# Mutating a nanobody against a ComN-like regulator

The target is a ComN-like post-transcriptional regulator from Bacillaceae: MTAHPYERWHSTLYPFLVSKMEELQLLGYPEATTAEVWSYLLHKKWKKPKEDVFLHQLVQDVMSVSVSGYMTFLTVEAYKAPAFDLKGLT

The starting binder is a nanobody: QVQLQESGGGLVQPGGSLRLSCAASGSISSFDFVGWYRQPPGKQREWVATILSDGTMIYADSVKGRFAISRDNAKNTVYLQMNDLKPEDTAVYYCNALGSRGQSWGQGTQVTVSS

The two are predicted to dock like this:
């Protein structure tokens, strides 16, 4: 298992993760967490991370997370999780 | 929690310009960021632009090159200059800020771009 190259940015990006989480909660997804937003970024948006990246590029990526992209990601992850009932989400 | 108040919205023809203002009740230099969102009719609120504490300006792709965010720390005000406006820019525009006491939102200002 290899750590994602952007893991070192977590603490720097955390205020923006909080902002995105609160935006998603405002838009009708009260279960949103910074951990789920971070997981979405690492596994979908940053699947192929760049070597020479700047903070403003990463912040733009966080701020650009859409409700639809986030919800689609969570739905796919729920189908993969053995603890979920595949007939519905909990 | 800091109070934010937007102004400068209105009706404008396509291709026109507007300048929005967001006045804060506290010092904007203490925020991690201040920025703008918008909510088009029948759609969800979406991010537009952000200015970071170090002055870095970041834009959504849909407005890059047409909108410019700026701030005046002495007046505790953030601006959004909107140029080359299009009907799809029609929305309620919200100012927001994130600081140590959490995220604050303004009440919104209506921008209408009539074709």
């Amino acid at each position: 298992m290899t750590a994602h190259p952007y893991e070192r940015w977590h603490s720097t990006l955390y205020p923006f993760l909080v902002s995105k989480m609160e935006e998603l909660q405002l838009l009708g997804y009260p279960e949103a967490t910074t951990a789920e937003v971070w997981s979405y970024l690492l596994h979908k948006k940053w699947k192929k991370p760049k070597e020479d990246v700047f903070l403003h590029q990463l912040v733009q990526d966080v701020m650009s997370v859409s409700v639809s992209g986030y919800m689609t990601f969570l739905t796919v992850e729920a189908y993969k999780a053995p603890a979920f009932d595949l007939k519905g989400l909990t | 929690q800091v109070q934010l108040q937007e102004s400068g919205g209105g009706l404008v023809q396509p291709g026109g310009s507007l300048r929005l203002s967001c006045a804060a009740s506290g010092s904007i230099s203490s925020f991690d960021f201040v920025g703008w969102y918008r909510q088009p009719p029948g759609k969800q609120r979406e991010w537009v632009a952000t200015i970071l504490s170090d002055g870095t300006m970041i834009y959504a792709d849909s407005v890059k090159g047409r909108f410019a965010i700026s701030r005046d720390n002495a007046k505790n005000t953030v601006y959004l200059q909107m140029n080359d406006l299009k009907p799809e820019d029609t929305a309620v525009y919200y100012c927001n800020a994130l600081g140590s006491r959490g995220q604050s939102w303004g009440q919104g200002t209506q921008v209408t771009v009539s074709s």

The site is helical, taking in target residues from Pro15 to Leu27 and from Leu55 to Val67. The nanobody meets it with its framework and all three CDR loops. Numbering is sequential along each chain, not by an antibody scheme.

Every structure and outcome here is computed, not measured. Each mutant is a changed nanobody, compared with the parent, the best design so far.

## Phe33Met/Leu98Tyr/Gln103Asp

Q: Could Phe33Met/Leu98Tyr/Gln103Asp tighten the nanobody's hold?

A: No, the predicted hold is far looser, with no reliable pose. In the parent, Phe33 (CDR1) rests against target Phe16 and Ser19. In CDR3, Leu98 touches target Pro15, while Gln103 hydrogen-bonds to target Ser19 and Glu22. Losing the ring may hurt, as may placing an acid near Glu22.

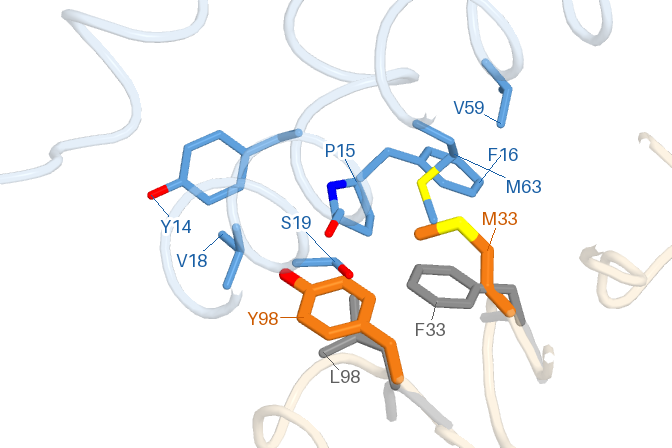
Phe33Met/Leu98Tyr overlaid on the parent's pose near target Pro15 and Phe16, with old side chains gray, new ones orange and target residues blue. Throughout, dashed lines are the polar contacts of just the one model drawn; a bond that most other predictions lack is treated as absent in the text.

## Phe33Ile/Ile58Trp/Asn96Arg

Q: Does Phe33Ile/Ile58Trp/Asn96Arg undermine what the parent does well?

A: Yes, predicted binding falls sharply and the pose is uncertain. Ile58 (CDR2) lay against target His56, Val59 and Gln60, and Asn96 (CDR3) grazed target Ser19. Both replacements are much larger and may crowd the interface.

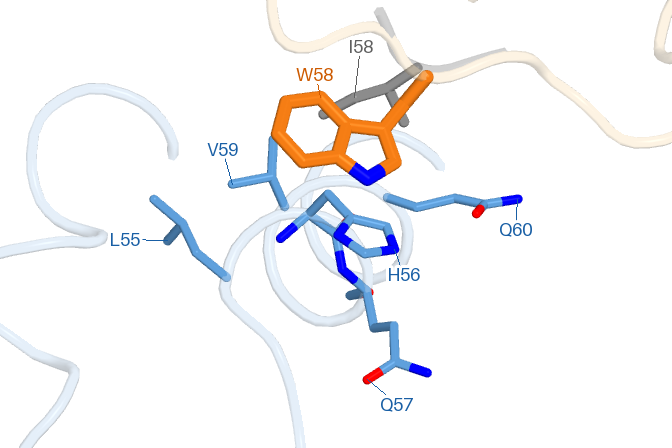
Ile58Trp overlaid on the parent's pose beside target His56, Val59 and Gln60.

## Asp32Ile/Ile58Val/Leu98Tyr

Q: Is Asp32Ile/Ile58Val/Leu98Tyr a better binder than the parent?

A: Yes, it is predicted to be better, and becomes the parent. Ile32 (CDR1) keeps the contact with target Pro15, whose nonpolar ring plausibly suits it better than aspartate. Val58 retains isoleucine's partners, and Tyr98 reaches target Val18 as well as Pro15. The credit cannot be divided.

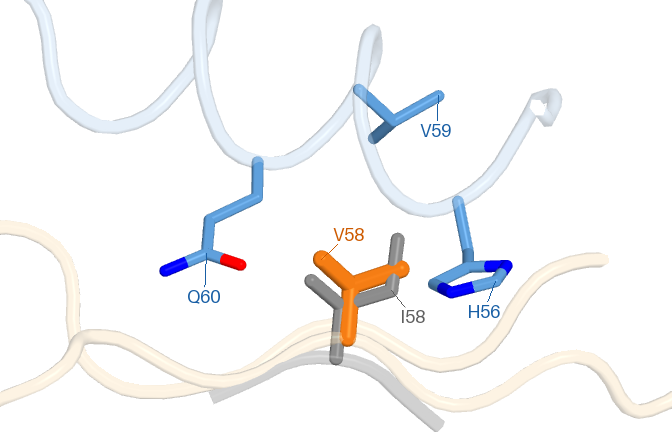
Ile58Val beside target His56, Val59 and Gln60.

## Ile28Val/Val34Ser/Ser100Asp

Q: Does Ile28Val/Val34Ser/Ser100Asp strengthen or weaken the complex?

A: It strengthens the modelled complex, and all three mutations carry forward. These CDR1 and CDR3 positions make no steady target contact before or after, so contacts don't explain the gain.

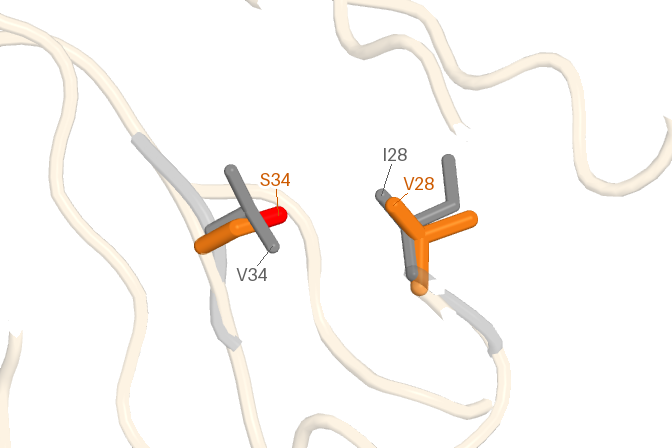
Ile28Val/Val34Ser, with no target residue close enough to draw.

## Ile32Phe/Tyr98Phe

Q: If the parent acquires Ile32Phe/Tyr98Phe, which way does binding move?

A: Predicted binding stays about flat, so the parent stands. Phe32 loses target Pro15, while Phe98 adds target Ser19 to Pro15 and Val18. The two effects may offset each other.

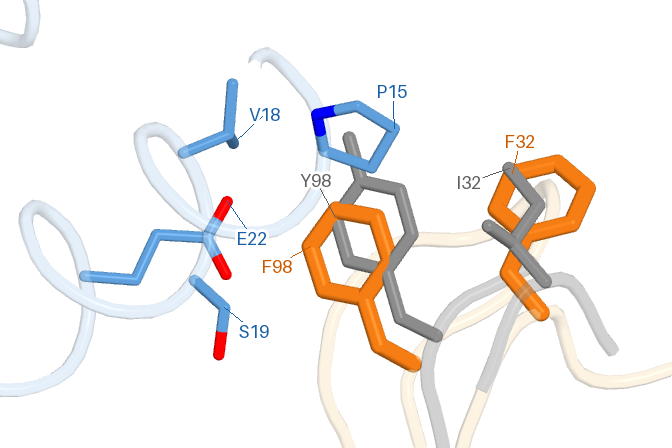
Ile32Phe/Tyr98Phe near target Pro15, Val18 and Ser19.

## Phe33Ser/Leu52Arg/Gln103Arg

Q: Is Phe33Ser/Leu52Arg/Gln103Arg worse at binding?

A: Yes, far worse in the prediction, with no dependable pose. The parent's Leu52 (CDR2) nestles against target Phe16, Leu55 and Val59, a greasy patch that probably suits arginine poorly. Serine also removes the ring that now covers target Pro15, Phe16 and Ser19.

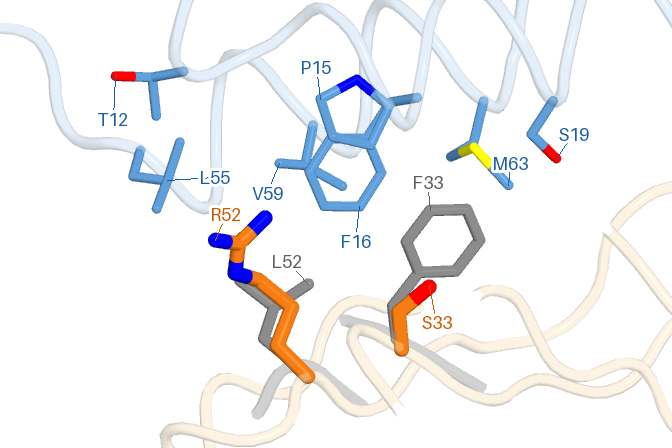
Phe33Ser/Leu52Arg overlaid on the parent's pose near target Phe16, Leu55 and Val59.

## Phe33Tyr/Val58Thr/Tyr98Ser

Q: Could Phe33Tyr/Val58Thr/Tyr98Ser give a tighter hold?

A: No, the computed hold is much looser and the placement unclear. Each mutation puts a new hydroxyl at a packing contact, and Ser98 is probably too small to cover target Pro15 and Val18.

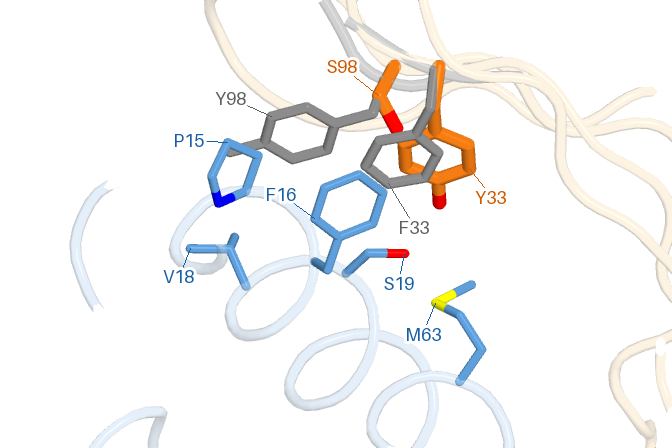
Phe33Tyr/Tyr98Ser overlaid on the parent's pose near target Pro15, Phe16 and Val18.

## Phe33Tyr/Tyr98Trp/Gln103Leu

Q: Does Phe33Tyr/Tyr98Trp/Gln103Leu undermine the parent's binding?

A: Yes, severely, according to the prediction. Tyr33 gains hydrogen bonds to target Ser19 and the Pro15 backbone, and Trp98 keeps tyrosine's partners. But Leu103 can only lean on target Val18, Ser19 and Glu22, without glutamine's hydrogen bonds.

In the binder's framework, Tyr37 switches its hydrogen bond from target Glu23 to Ser19, and Asp61 loses its bond to target Gln60. The new bonds apparently don't repay the losses.

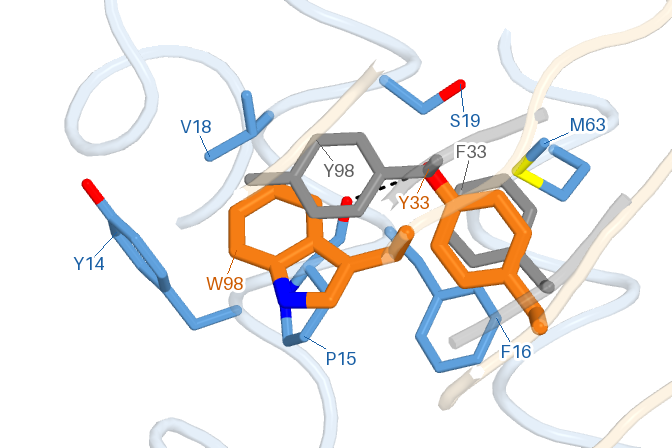
Phe33Tyr/Tyr98Trp beside target Pro15, Phe16, Val18 and Ser19.

## Ile32Val/Thr50Gly/Leu52Pro

Q: Does Ile32Val/Thr50Gly/Leu52Pro make a better binder?

A: No, a far poorer one is predicted, without a trustworthy pose. Thr50 (CDR2) only brushed target Met63, but Leu52 covered the hydrophobic patch. Glycine and proline could also reshape CDR2.

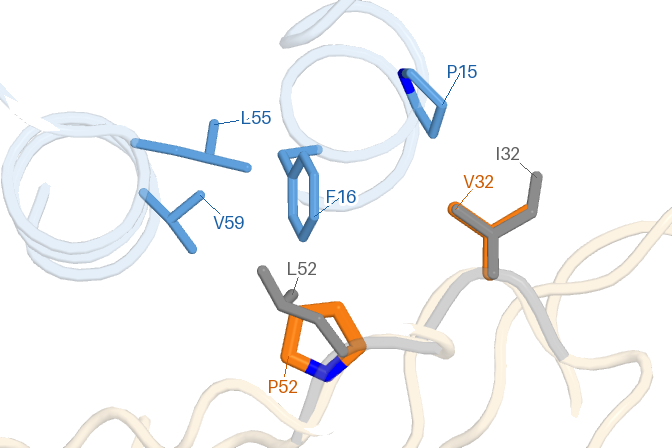
Ile32Val/Leu52Pro overlaid on the parent's pose near target Pro15, Phe16 and Leu55.

## Val58Leu/Asn96Gln

Q: Does Val58Leu/Asn96Gln strengthen or weaken the complex?

A: It greatly weakens the predicted complex. Gln96 skims target Ser19 as asparagine did. Leu58 keeps target His56 and Val59 but loses Gln60, and the binder's Lys64 loses its hydrogen bond to that same residue. Since isoleucine and valine both reach Gln60, branching near the backbone may matter.

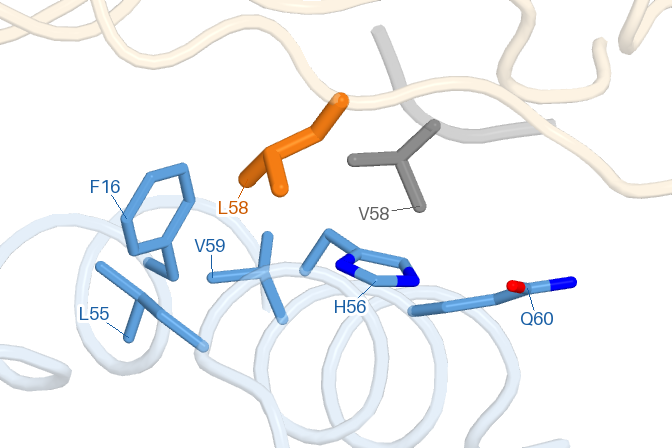
Val58Leu beside target His56, Val59 and Gln60.

## Phe33Tyr/Leu52Tyr/Tyr98Phe

Q: Where would Phe33Tyr/Leu52Tyr/Tyr98Phe send binding?

A: Steeply downward in the model, with the pose unresolved. Phe98 was tolerated earlier, so suspicion falls on the new tyrosines, which may crowd target Phe16.

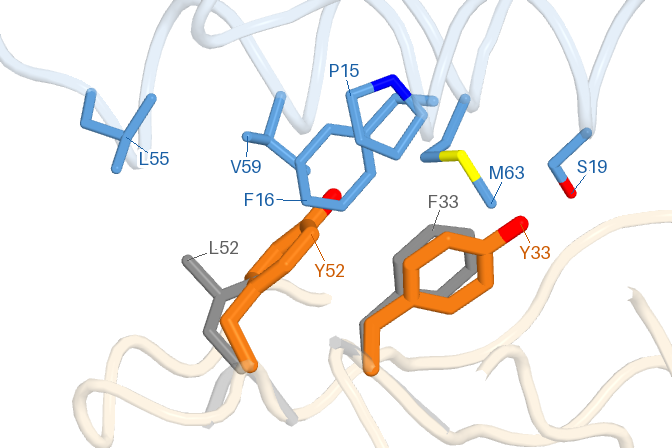
Phe33Tyr/Leu52Tyr overlaid on the parent's pose around target Phe16.

## Ser34Met/Tyr98Phe/Arg101Ser

Q: Is Ser34Met/Tyr98Phe/Arg101Ser a worse binder?

A: No, it is predicted to be about equivalent, and the parent stays. Phe98 again picks up target Ser19, while binder positions 34 and 101 remain without steady contacts.

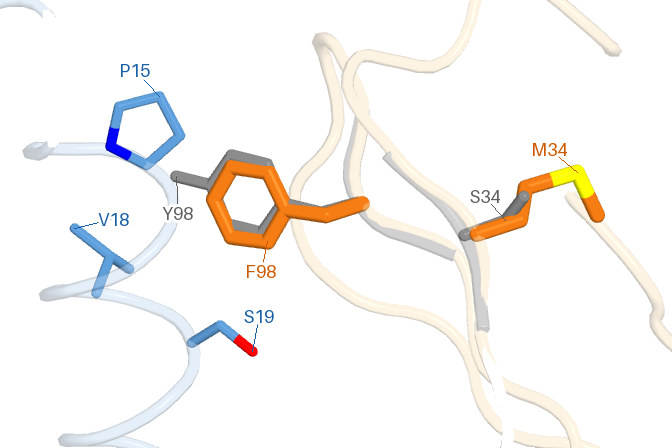
Ser34Met/Tyr98Phe with target Pro15, Val18 and Ser19.

## Val58Trp/Tyr59Arg/Gln103Glu

Q: Could Val58Trp/Tyr59Arg/Gln103Glu tighten the hold?

A: No, the modelled hold is far looser, and the nanobody docks differently. Trp58 moves to target Pro15, Phe16 and Ser19. Arg59 lacks Tyr59's backbone hydrogen bond to target Gln60, and Glu103 merely grazes target Thr12. Tryptophan's bulk or repulsion from target Glu22 could disfavor the old pose.

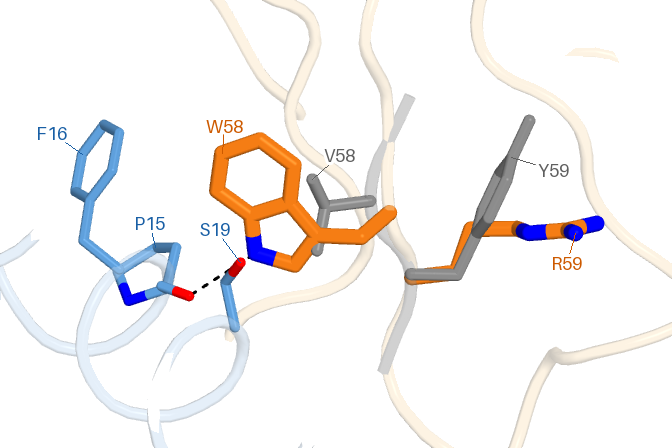
Val58Trp/Tyr59Arg near target Pro15, Phe16 and Ser19, with the parent overlaid on the new pose.

## Phe33Ile/Thr50Ser/Val58His

Q: Does Phe33Ile/Thr50Ser/Val58His undermine the parent's binding?

A: Yes, the predicted loss is large, and no convincing pose emerges. Isoleucine lacks Phe33's flat face for target Phe16, and histidine may be too bulky or polar for valine's place.

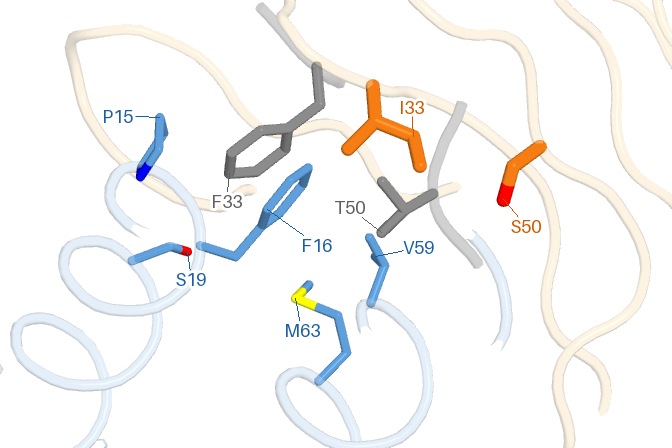
Phe33Ile/Thr50Ser near target Phe16, Ser19 and Met63.

## Phe33Ala/Tyr59Phe

Q: Is Phe33Ala/Tyr59Phe the better binder?

A: No, it is computed to be far poorer, with an unsettled pose. Binder Tyr59 bonds to target Gln60 through its backbone, which phenylalanine shares, so losing the Phe33 ring is the likelier cause.

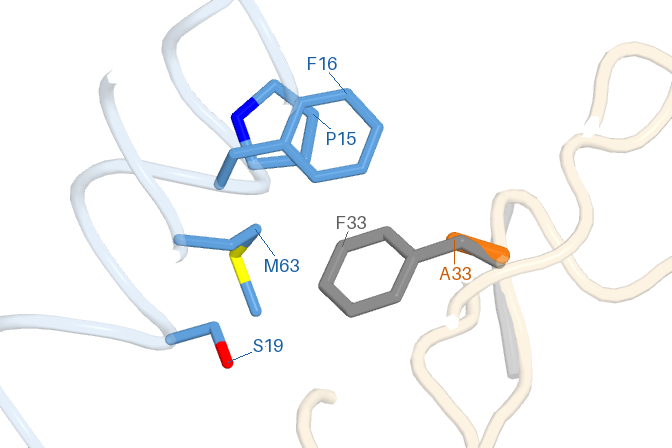
Phe33Ala beside target Pro15, Phe16 and Ser19.

## Met57Pro/Tyr98Phe

Q: Does Met57Pro/Tyr98Phe strengthen or weaken the complex?

A: It strengthens the predicted complex and becomes the parent. Phe98 adds target Ser19, while position 57 (CDR2) has no steady contact either way. The binder's Leu52 and Thr56 gain target His56 and its Arg45 gains target Leu26, though Val58 loses target Val59. Phe98 brought no gain in earlier mutants, so proline may help by shaping CDR2, but it is never tested alone.

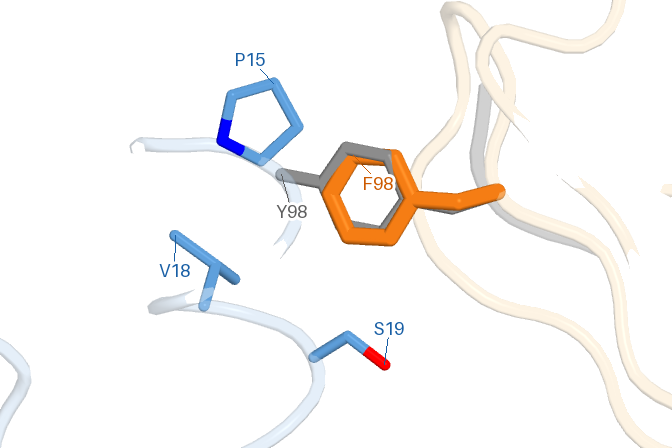
Tyr98Phe beside target Pro15, Val18 and Ser19.

## Leu52Gly/Gln103Lys

Q: Which way would Leu52Gly/Gln103Lys move binding?

A: Sharply downward in the prediction, with no firm pose. Glycine leaves no side chain for the hydrophobic patch. Lysine could in principle pair with target Glu22, but lacks glutamine's ability to both donate and accept hydrogen bonds.

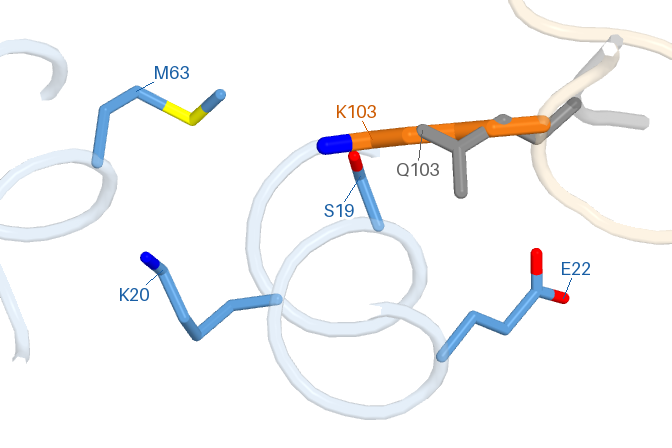
Gln103Lys overlaid on the parent's pose near target Ser19, Lys20 and Glu22.

## Phe33Leu/Val58Gln/Gln103Lys

Q: Is Phe33Leu/Val58Gln/Gln103Lys worse at binding?

A: Yes, it is predicted to be far worse, and its placement is doubtful. It swaps out the ring at target Phe16, the compact contact at target His56 and Gln60, and the amide at target Ser19 and Glu22. Any of these could be responsible.

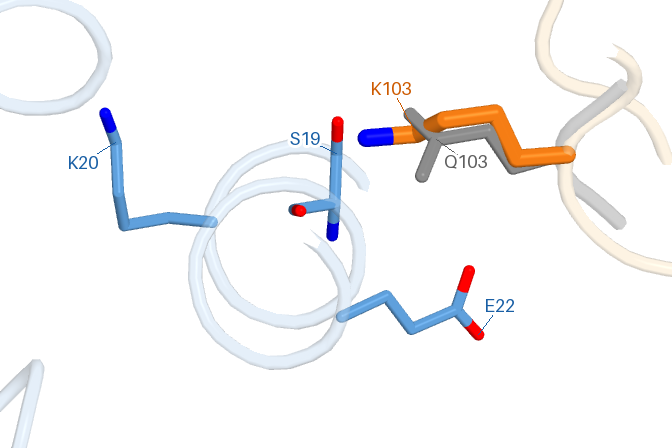
Gln103Lys overlaid on the parent's pose beside target Ser19, Lys20 and Glu22.

## What this target wants

The best design carries Ile28Val/Asp32Ile/Val34Ser/Met57Pro/Ile58Val/Leu98Phe/Ser100Asp. Its modelled interface is confident, and it is predicted to bind far better than the start.

Its sequence is: QVQLQESGGGLVQPGGSLRLSCAASGSVSSFIFSGWYRQPPGKQREWVATILSDGTPVYADSVKGRFAISRDNAKNTVYLQMNDLKPEDTAVYYCNAFGDRGQSWGQGTQVTVSS

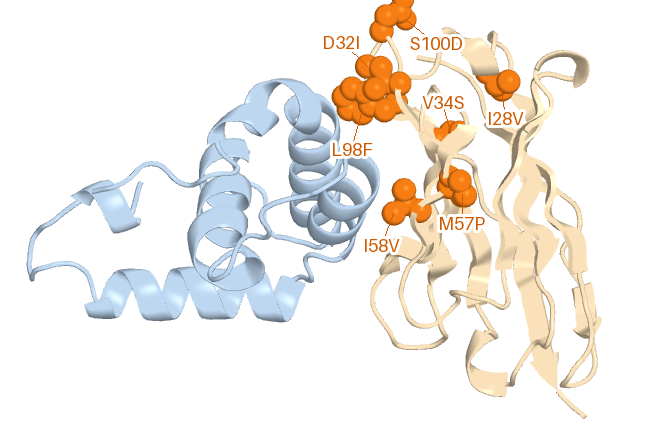
The final complex, with the target pale blue, the binder pale orange and mutated side chains as orange spheres.

The predictions favor nonpolar cover for target Pro15, Phe16, Val18 and Leu55. On the binder, that means Phe33, Leu52, Ile32 and phenylalanine or tyrosine at 98. Position 58 appears to suit compact valine or isoleucine against target His56 and Gln60.

They also favor keeping the binder's hydrogen bonds: Gln103 to target Ser19 and Glu22, Tyr37 to target Glu23, and Asp61, Lys64 and the Tyr59 backbone to target Gln60. Framework Trp47 adds packing against target Gln60 and Met63.

The changes to avoid, by these predictions, are replacing Phe33, Leu52 or Gln103, and putting something bulky or polar at 58. Every such mutant fares far worse, though each carries several mutations, so individual blame remains an inference.